Mutating a nanobody against a GRAM domain-containing protein

The target was a GRAM domain-containing protein from a Candidatus Lokiarchaeota archaeon: MVKLFGKKIRRILEKFNEGDIILVSKWANFFGQKSKGSKQVRGNGVLVLTKEELFFQMFLPKRILKVSINDIIDVKKESHHLRKTKYIDLLKVEFIIENGEEDSVAWWVKKLEDWITKIDVLIK

The starting nanobody, numbered sequentially along its chain: EVQLVESGGGLVQAGGSLRLSCAASGSISNLAYIGWYRQAPGKQRVVVASILRGGSTYYSNSVKGRFTISRDNAKNTVYLQMNSLKPEDTAVYYCWLRKFGGLEYWGQGTQVTVSS

Folding the sequences together gives this model.
């Protein structure tokens, strides 16, 4: 699985100078963007944090999401119900979109607390 | 606890200007953003403008180019300069403050009425 997307991951990360990258998740699971509604596709992709943006690119279908650090208004852990008694913790990022309304996105990532701490430092 | 007090509303003719003020008092640590919403008669409360902790500003499409939000951090006050006012800008304008962690605070509102 990692080998299947290894070339794609490398191509995605080549968009960034190595020294600018604060965090990378090569296998983040996208749980959706609030403004896109309930019928959007979930999937795995690469999540990258820099001083200027939070960048996500889904493997299949190809979808790119960028959130400027300057637009982020909160970062938190969100408990998400999967099924029955199963819950997982997600990285939830809240931000302002161009028309001044609030939006949010969520991912599952390894080392969730690292992501929360690093983003928190950048936006505070 | 935060208190928000709006002022500067009133009656103005179309094409005129008003400046709203929102004074924030109490504990304003961990401010994420502060801004203005408005509610016209019979309509939902909608965002007008906001200014983030870092100074970035955002405007609804209906007011972009006509309204300017600004902040005086020393006075803990946010302003909304409203130019080229139209009758459809008639509403109660609310100051709104959000802290990191999800706490929200609202002012009691100030009436703006734009006559044609």
């Amino acid at each position: 699985m990692v080998k299947l997307f290894g070339k794609k991951i490398r191509r995605i990360l080549e968009k960034f100078n190595e020294g600018d990258i604060i965090l990378v998740s090569k296998w983040a699971n996208f749980f959706g963007q609030k403004s896109k509604g309930s019928k959007q596709v979930r999937g795995n992709g690469v999540l990258v944090l820099t001083k200027e943006e939070l960048f996500f690119q889904m493997f299949l279908p190809k979808r790119i999401l960028k959130v400027s650090i300057n637009d982020i208004i909160d970062v938190k852990k969100e408990s998400h119900h999967l099924r029955k008694t199963k819950y997982i913790d997600l990285l939830k990022v809240e931000f302002i979109i161009e028309n001044g309304e609030e939006d949010s996105v969520a991912w599952w990532v390894k080392k969730l607390e690292d992501w929360i701490t690093k983003i928190d430092v950048l936006i505070k | 606890e935060v208190q928000l007090v709006e002022s500067g509303g009133g009656l103005v003719q179309a094409g005129g200007s008003l400046r709203l003020s929102c004074a924030a008092s109490g504990s304003i640590s961990n401010l994420a953003y502060i801004g203005w919403y408005r509610q016209a008669p019979g309509k939902q409360r909608v965002v007008v403008a906001s200014i983030l902790r870092g100074g970035s500003t955002y405007y609804s499409n209906s007011v972009k180019g006509r309204f300017t939000i600004s902040r005086d951090n020393a006075k803990n006050t946010v302003y909304l300069q409203m130019n080229s006012l139209k009758p459809e800008d008639t509403a109660v304008y609310y100051c709104w403050l959000r802290k990191f962690g999800g706490l929200e605070y609202w002012g009691q509102g100030t009436q703006v009425t734009v006559s044609s």

All structures and binding outcomes here came from a prediction model, and none were measured in the lab.

The first candidate, A32W, was inferior to the starting design by the score. The small CDR1 alanine had rested against the target's I73, and with tryptophan the model could not place the nanobody reliably. There may have been no room for so large a ring.

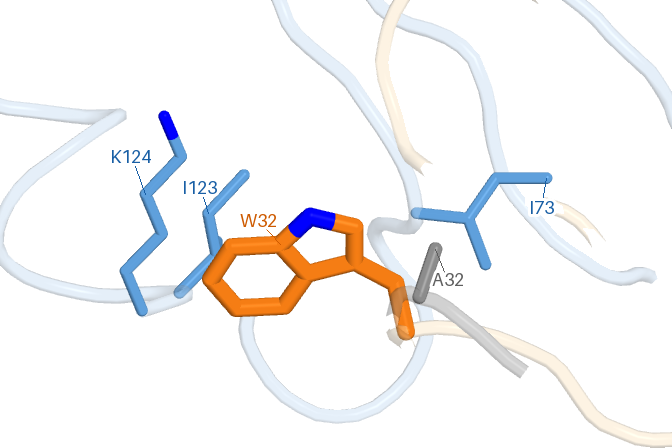
A32W overlaid on the earlier pose near target I73, with the old side chain gray, the new one orange and target residues blue. Here and below, any dashes link polar atoms that lie close in one sampled model; only those that persist from model to model count as bonds in the text.

Y33R+Y59R+G102Y was predicted to bind more weakly. In CDR1, Y33 had lain against target I73 and I96 and hydrogen-bonded to target E102, while the binder's Y59 and G102 only grazed the surface. The mutant's placement was uncertain, and no single mutation could be blamed.

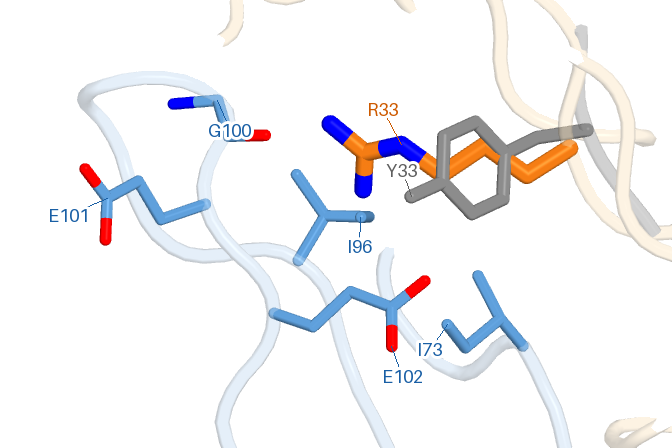
Y33R overlaid on the earlier pose, with target I73, I96 and E102.

Y33I+L52Y+S56T was predicted to be harmful. It removed Y33's hydroxyl, enlarged a CDR2 leucine that touched target D71 and I96, and altered a serine skimming target N70. No dependable complex emerged, though disturbing the fit around target I96 was one possible cause.

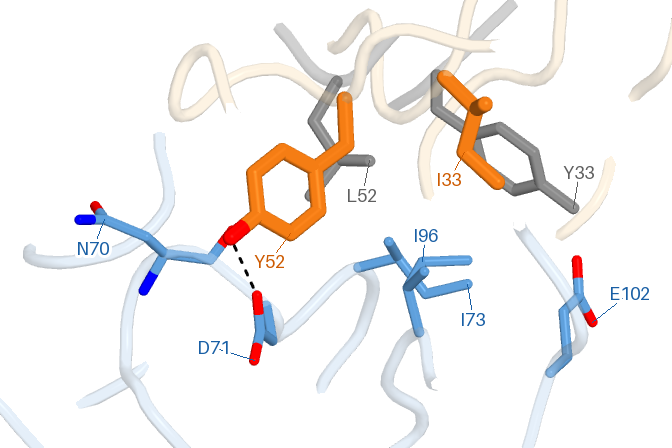
L52Y and Y33I near target D71, I73 and I96.

F100R was predicted to bind more tightly and became the running best. The CDR3 phenylalanine had leaned on target I73, I123 and K124. Arginine stayed against I123 and formed salt bridges with target D74 and D120, although the binder's R98 lost its bridge to D74. A long, positive side chain apparently suited this spot, where acids bordered a hydrophobic residue.

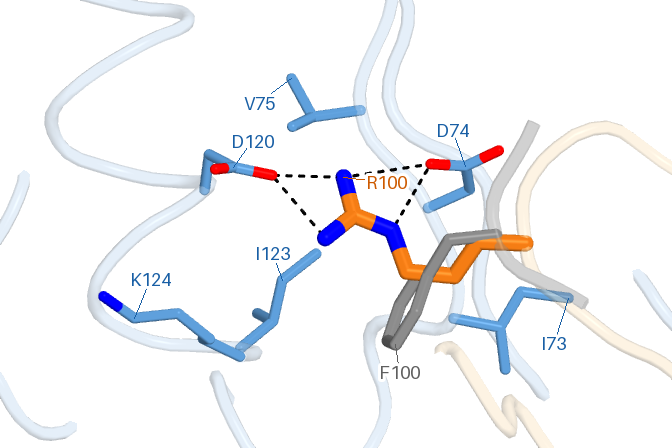
F100R among target D74, D120 and I123.

Y58S was predicted to destabilize the complex severely. This CDR2 tyrosine had hydrogen-bonded to target D71 and covered target I96, E98 and G100. With serine the model found no convincing arrangement, probably because the side chain was too short to span that patch.

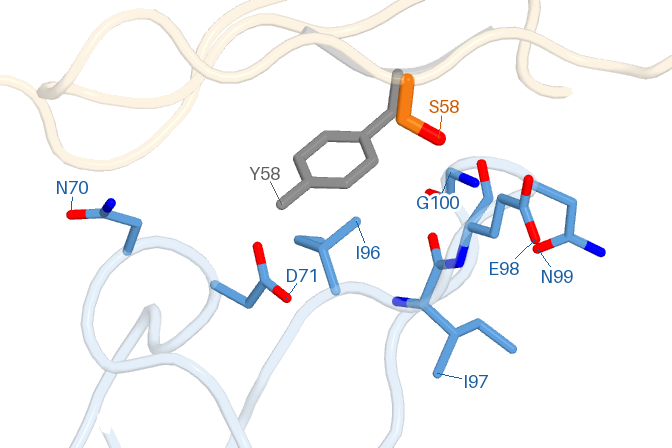
Y58S overlaid on the earlier pose, with target D71, I96 and E98.

Y33W+R53H+Y58I was far inferior by the score. It replaced the tyrosines that hydrogen-bonded to target E102 and D71, along with a CDR2 arginine that bonded to the backbone of target I72 and I123. Much polar anchoring changed at once, and the uncertain structure could not show which change mattered.

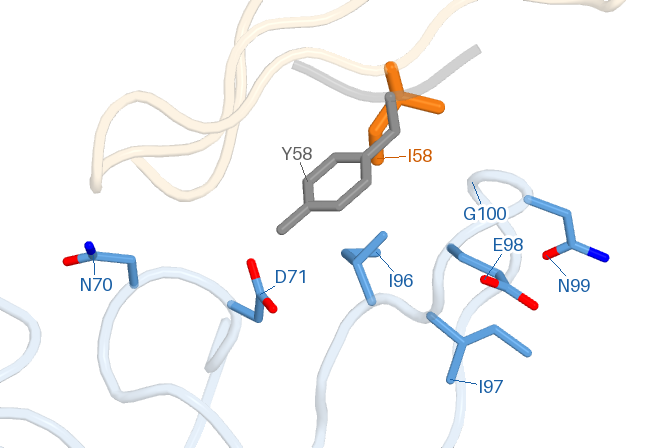
Y58I beside target D71, I96 and E98.

Y58K was predicted to stabilize the complex and joined F100R in the running best. Where tyrosine had offered target D71 a hydrogen bond, lysine made salt bridges with both D71 and target E98, its carbon chain still lying on target I96. It seemed to supply the reach that serine lacked, plus a matching charge.

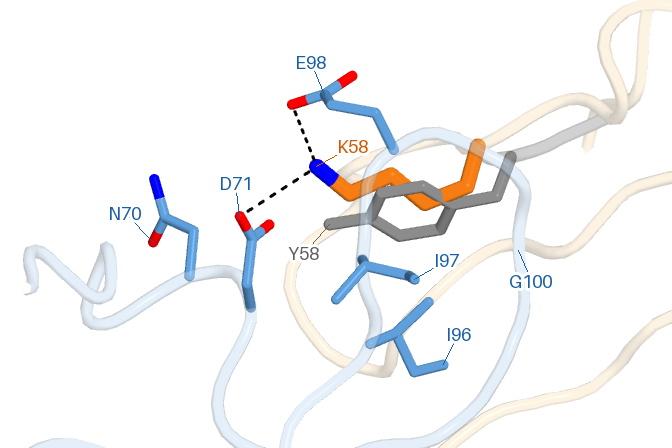
Y58K with target D71, I96 and E98.

For A32N+L52N+Y59Q, the prediction was weaker binding. The binder's N32 added a hydrogen bond to the backbone of target I73, and N52 made one to target D71, while Q59 stayed peripheral. However, position 52 no longer touched target I96, and the binder's Y33 lost its hold on target E102. The new polar contacts may not have repaid those losses.

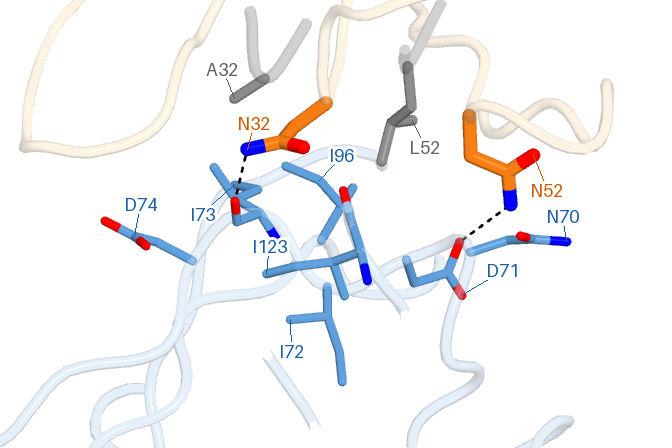
L52N and A32N near target D71, I73 and I96.

S29F was predicted to be harmless but no help, and was not kept. Neither serine nor phenylalanine at this CDR1 position made lasting contact with the target, which likely explained the indifference.

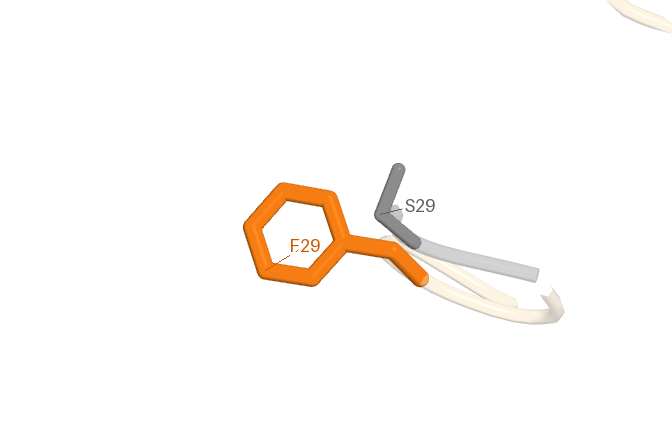
S29F, with no target residue close enough to be drawn.

R53H+G54T+E104G was superior by the score, and all three mutations entered the running best. Histidine kept arginine's hydrogen bond to the backbone of target I123 but gave up the one to target I72. Threonine, replacing a glycine with no steady partner, settled against target N70 and bonded to its backbone. The binder's position 104 stayed off the interface. Elsewhere, the binder's S50 gained a hydrogen bond to the backbone of target G100, and L52 reached target I73. CDR2 may have seated better overall, but the credit could not be divided.

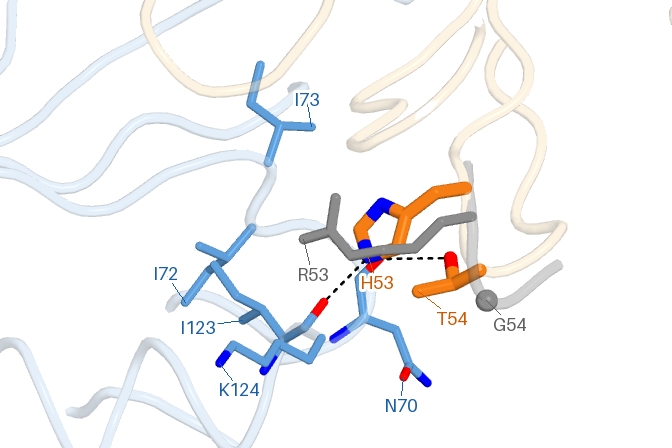
R53H and G54T near target N70, I72 and I123.

G102M was predicted to be very harmful. The CDR3 glycine had only brushed target D74, and methionine found no steady partner, while the binder's framework residue S60 lost its backbone hydrogen bond with target N99. These contacts hardly explained so large a drop. Perhaps the loop needed glycine's flexibility.

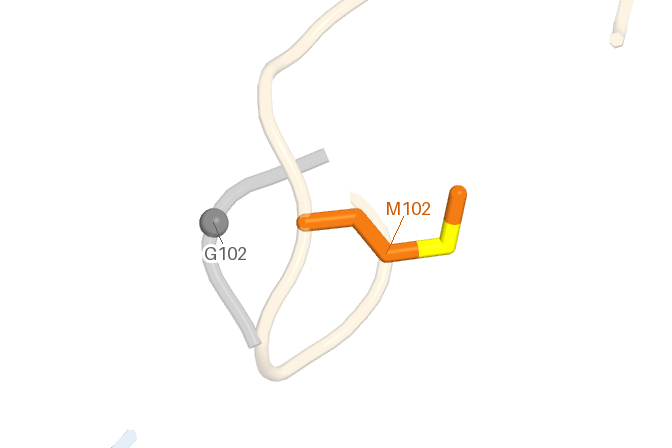
G102M, with no target residue close enough to be drawn.

With K58S, the nanobody was predicted to bind far more weakly. The salt bridges to target D71 and E98 vanished, and close contact with target I96, I97 and G100 faded to a graze. As with Y58S, serine looked too short for the job.

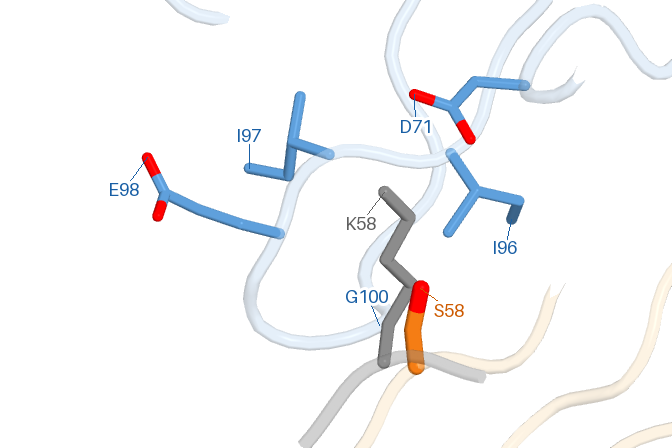
K58S facing target D71, I96 and E98.

T54R left the score about level, so threonine stayed. Arginine hydrogen-bonded to target N70 and the backbone of target L122 and K124, and rested on target I123. Meanwhile, the binder's H53 and S60 lost their bonds to target I123 and N99, respectively. Gains and losses appeared to cancel.

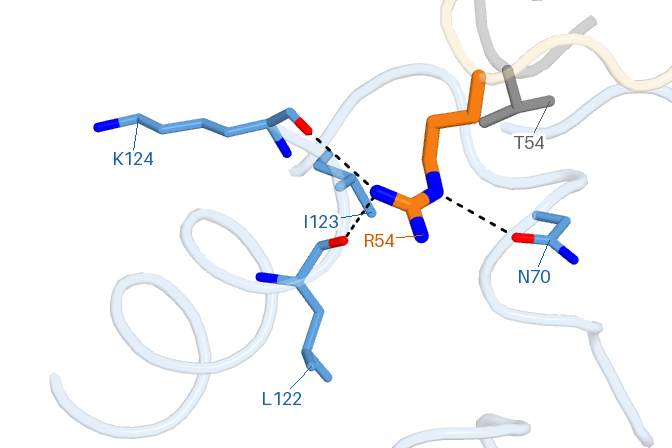
T54R with target N70, L122, I123 and K124.

Y33H was predicted to be neutral and was not carried forward. Histidine preserved the contact with target I96 and the hydrogen bond to target E102. The binder's positions 32 and 33 both let go of target I73, while its S50 gained contact with target I96 and G100. A smaller polar ring could apparently do tyrosine's main work.

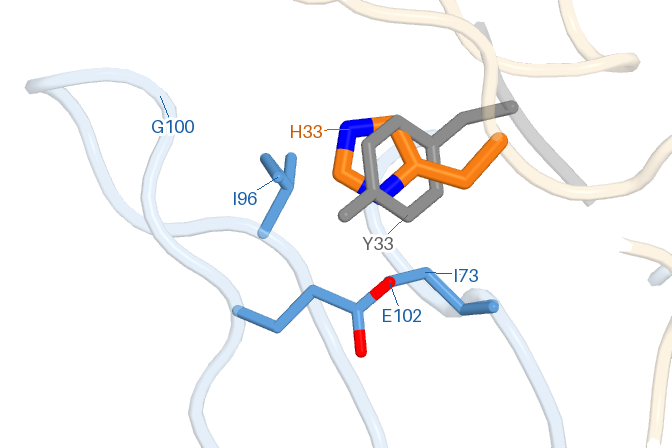
Y33H near target I73, I96 and E102.

W96E+R98L+G102D was predicted to destabilize the complex greatly, and no trustworthy structure resulted. In CDR3, R98 had formed salt bridges with target E94 and E102, despite sitting near the positive target K76. The binder's W96 and G102 had just skimmed target E102 and D74. Removing a positive charge and adding acids beside this acidic surface plausibly caused repulsion, though the glycine change could also have contributed.

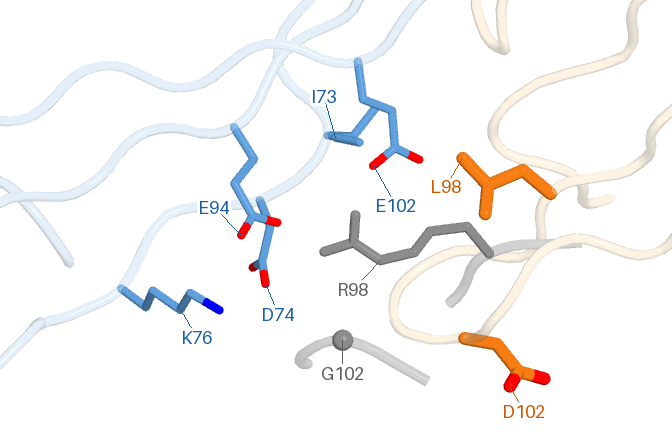
R98L and G102D near target D74, K76, E94 and E102.

Y33R+S56I+R98Y was much inferior by the score, with the nanobody's position left unresolved. The mutations replaced both the ring bonded to target E102 and the arginine bridging target E94 and E102, and enlarged a serine at the fringe of target N70 and D71. Losing that pair of anchors was a likely but unisolated cause.

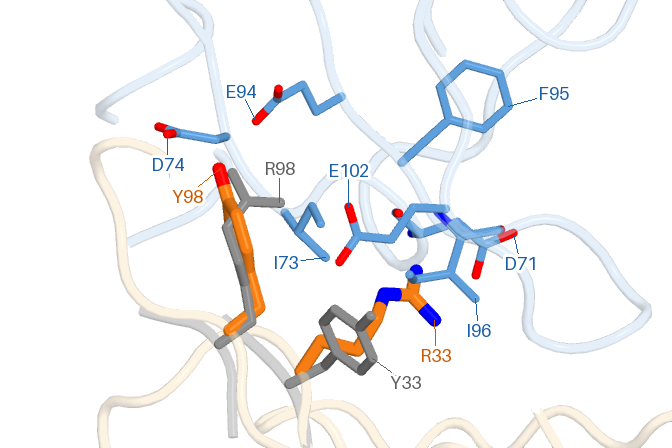
R98Y and Y33R overlaid on the earlier pose, with target E94, I96 and E102.

The best design overall carried R53H+G54T+Y58K+F100R+E104G. It was far superior to the start by the score, and its interface was modelled with confidence.

Its sequence was: EVQLVESGGGLVQAGGSLRLSCAASGSISNLAYIGWYRQAPGKQRVVVASILHTGSTKYSNSVKGRFTISRDNAKNTVYLQMNSLKPEDTAVYYCWLRKRGGLGYWGQGTQVTVSS

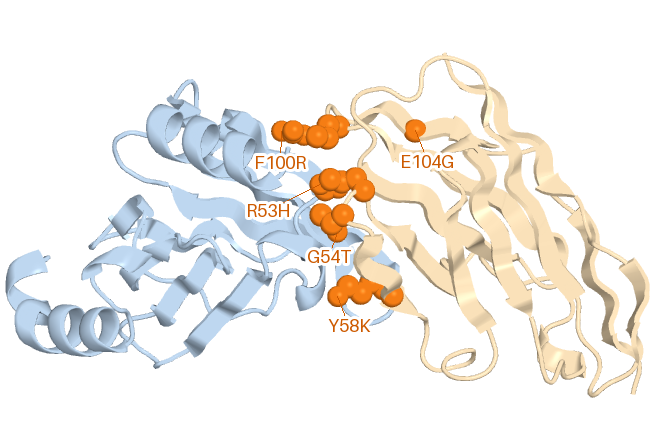
The final complex, with the target pale blue, the binder pale orange and side chains that differ from the start as orange spheres.

The predictions favored a binder that covered the target's hydrophobic I73, I96 and I123 while pairing long, positive side chains with the surrounding acids. That meant lysine at binder position 58 for target D71 and E98, and arginine at binder position 100 for target D74 and D120. The binder's R98, facing target E94 and E102, also looked worth keeping, although it was never mutated alone.

Between those charges, the preferred binder had a small residue at 32, a hydrogen-bonding ring such as tyrosine or histidine at 33, and probably leucine at 52. Its S50, H53, T54, S60 and G101 added hydrogen bonds involving backbone atoms. The predictions argued against tryptophan at binder position 32, a short side chain at 58 and replacing the glycine at 102, and more tentatively against adding acids to CDR3.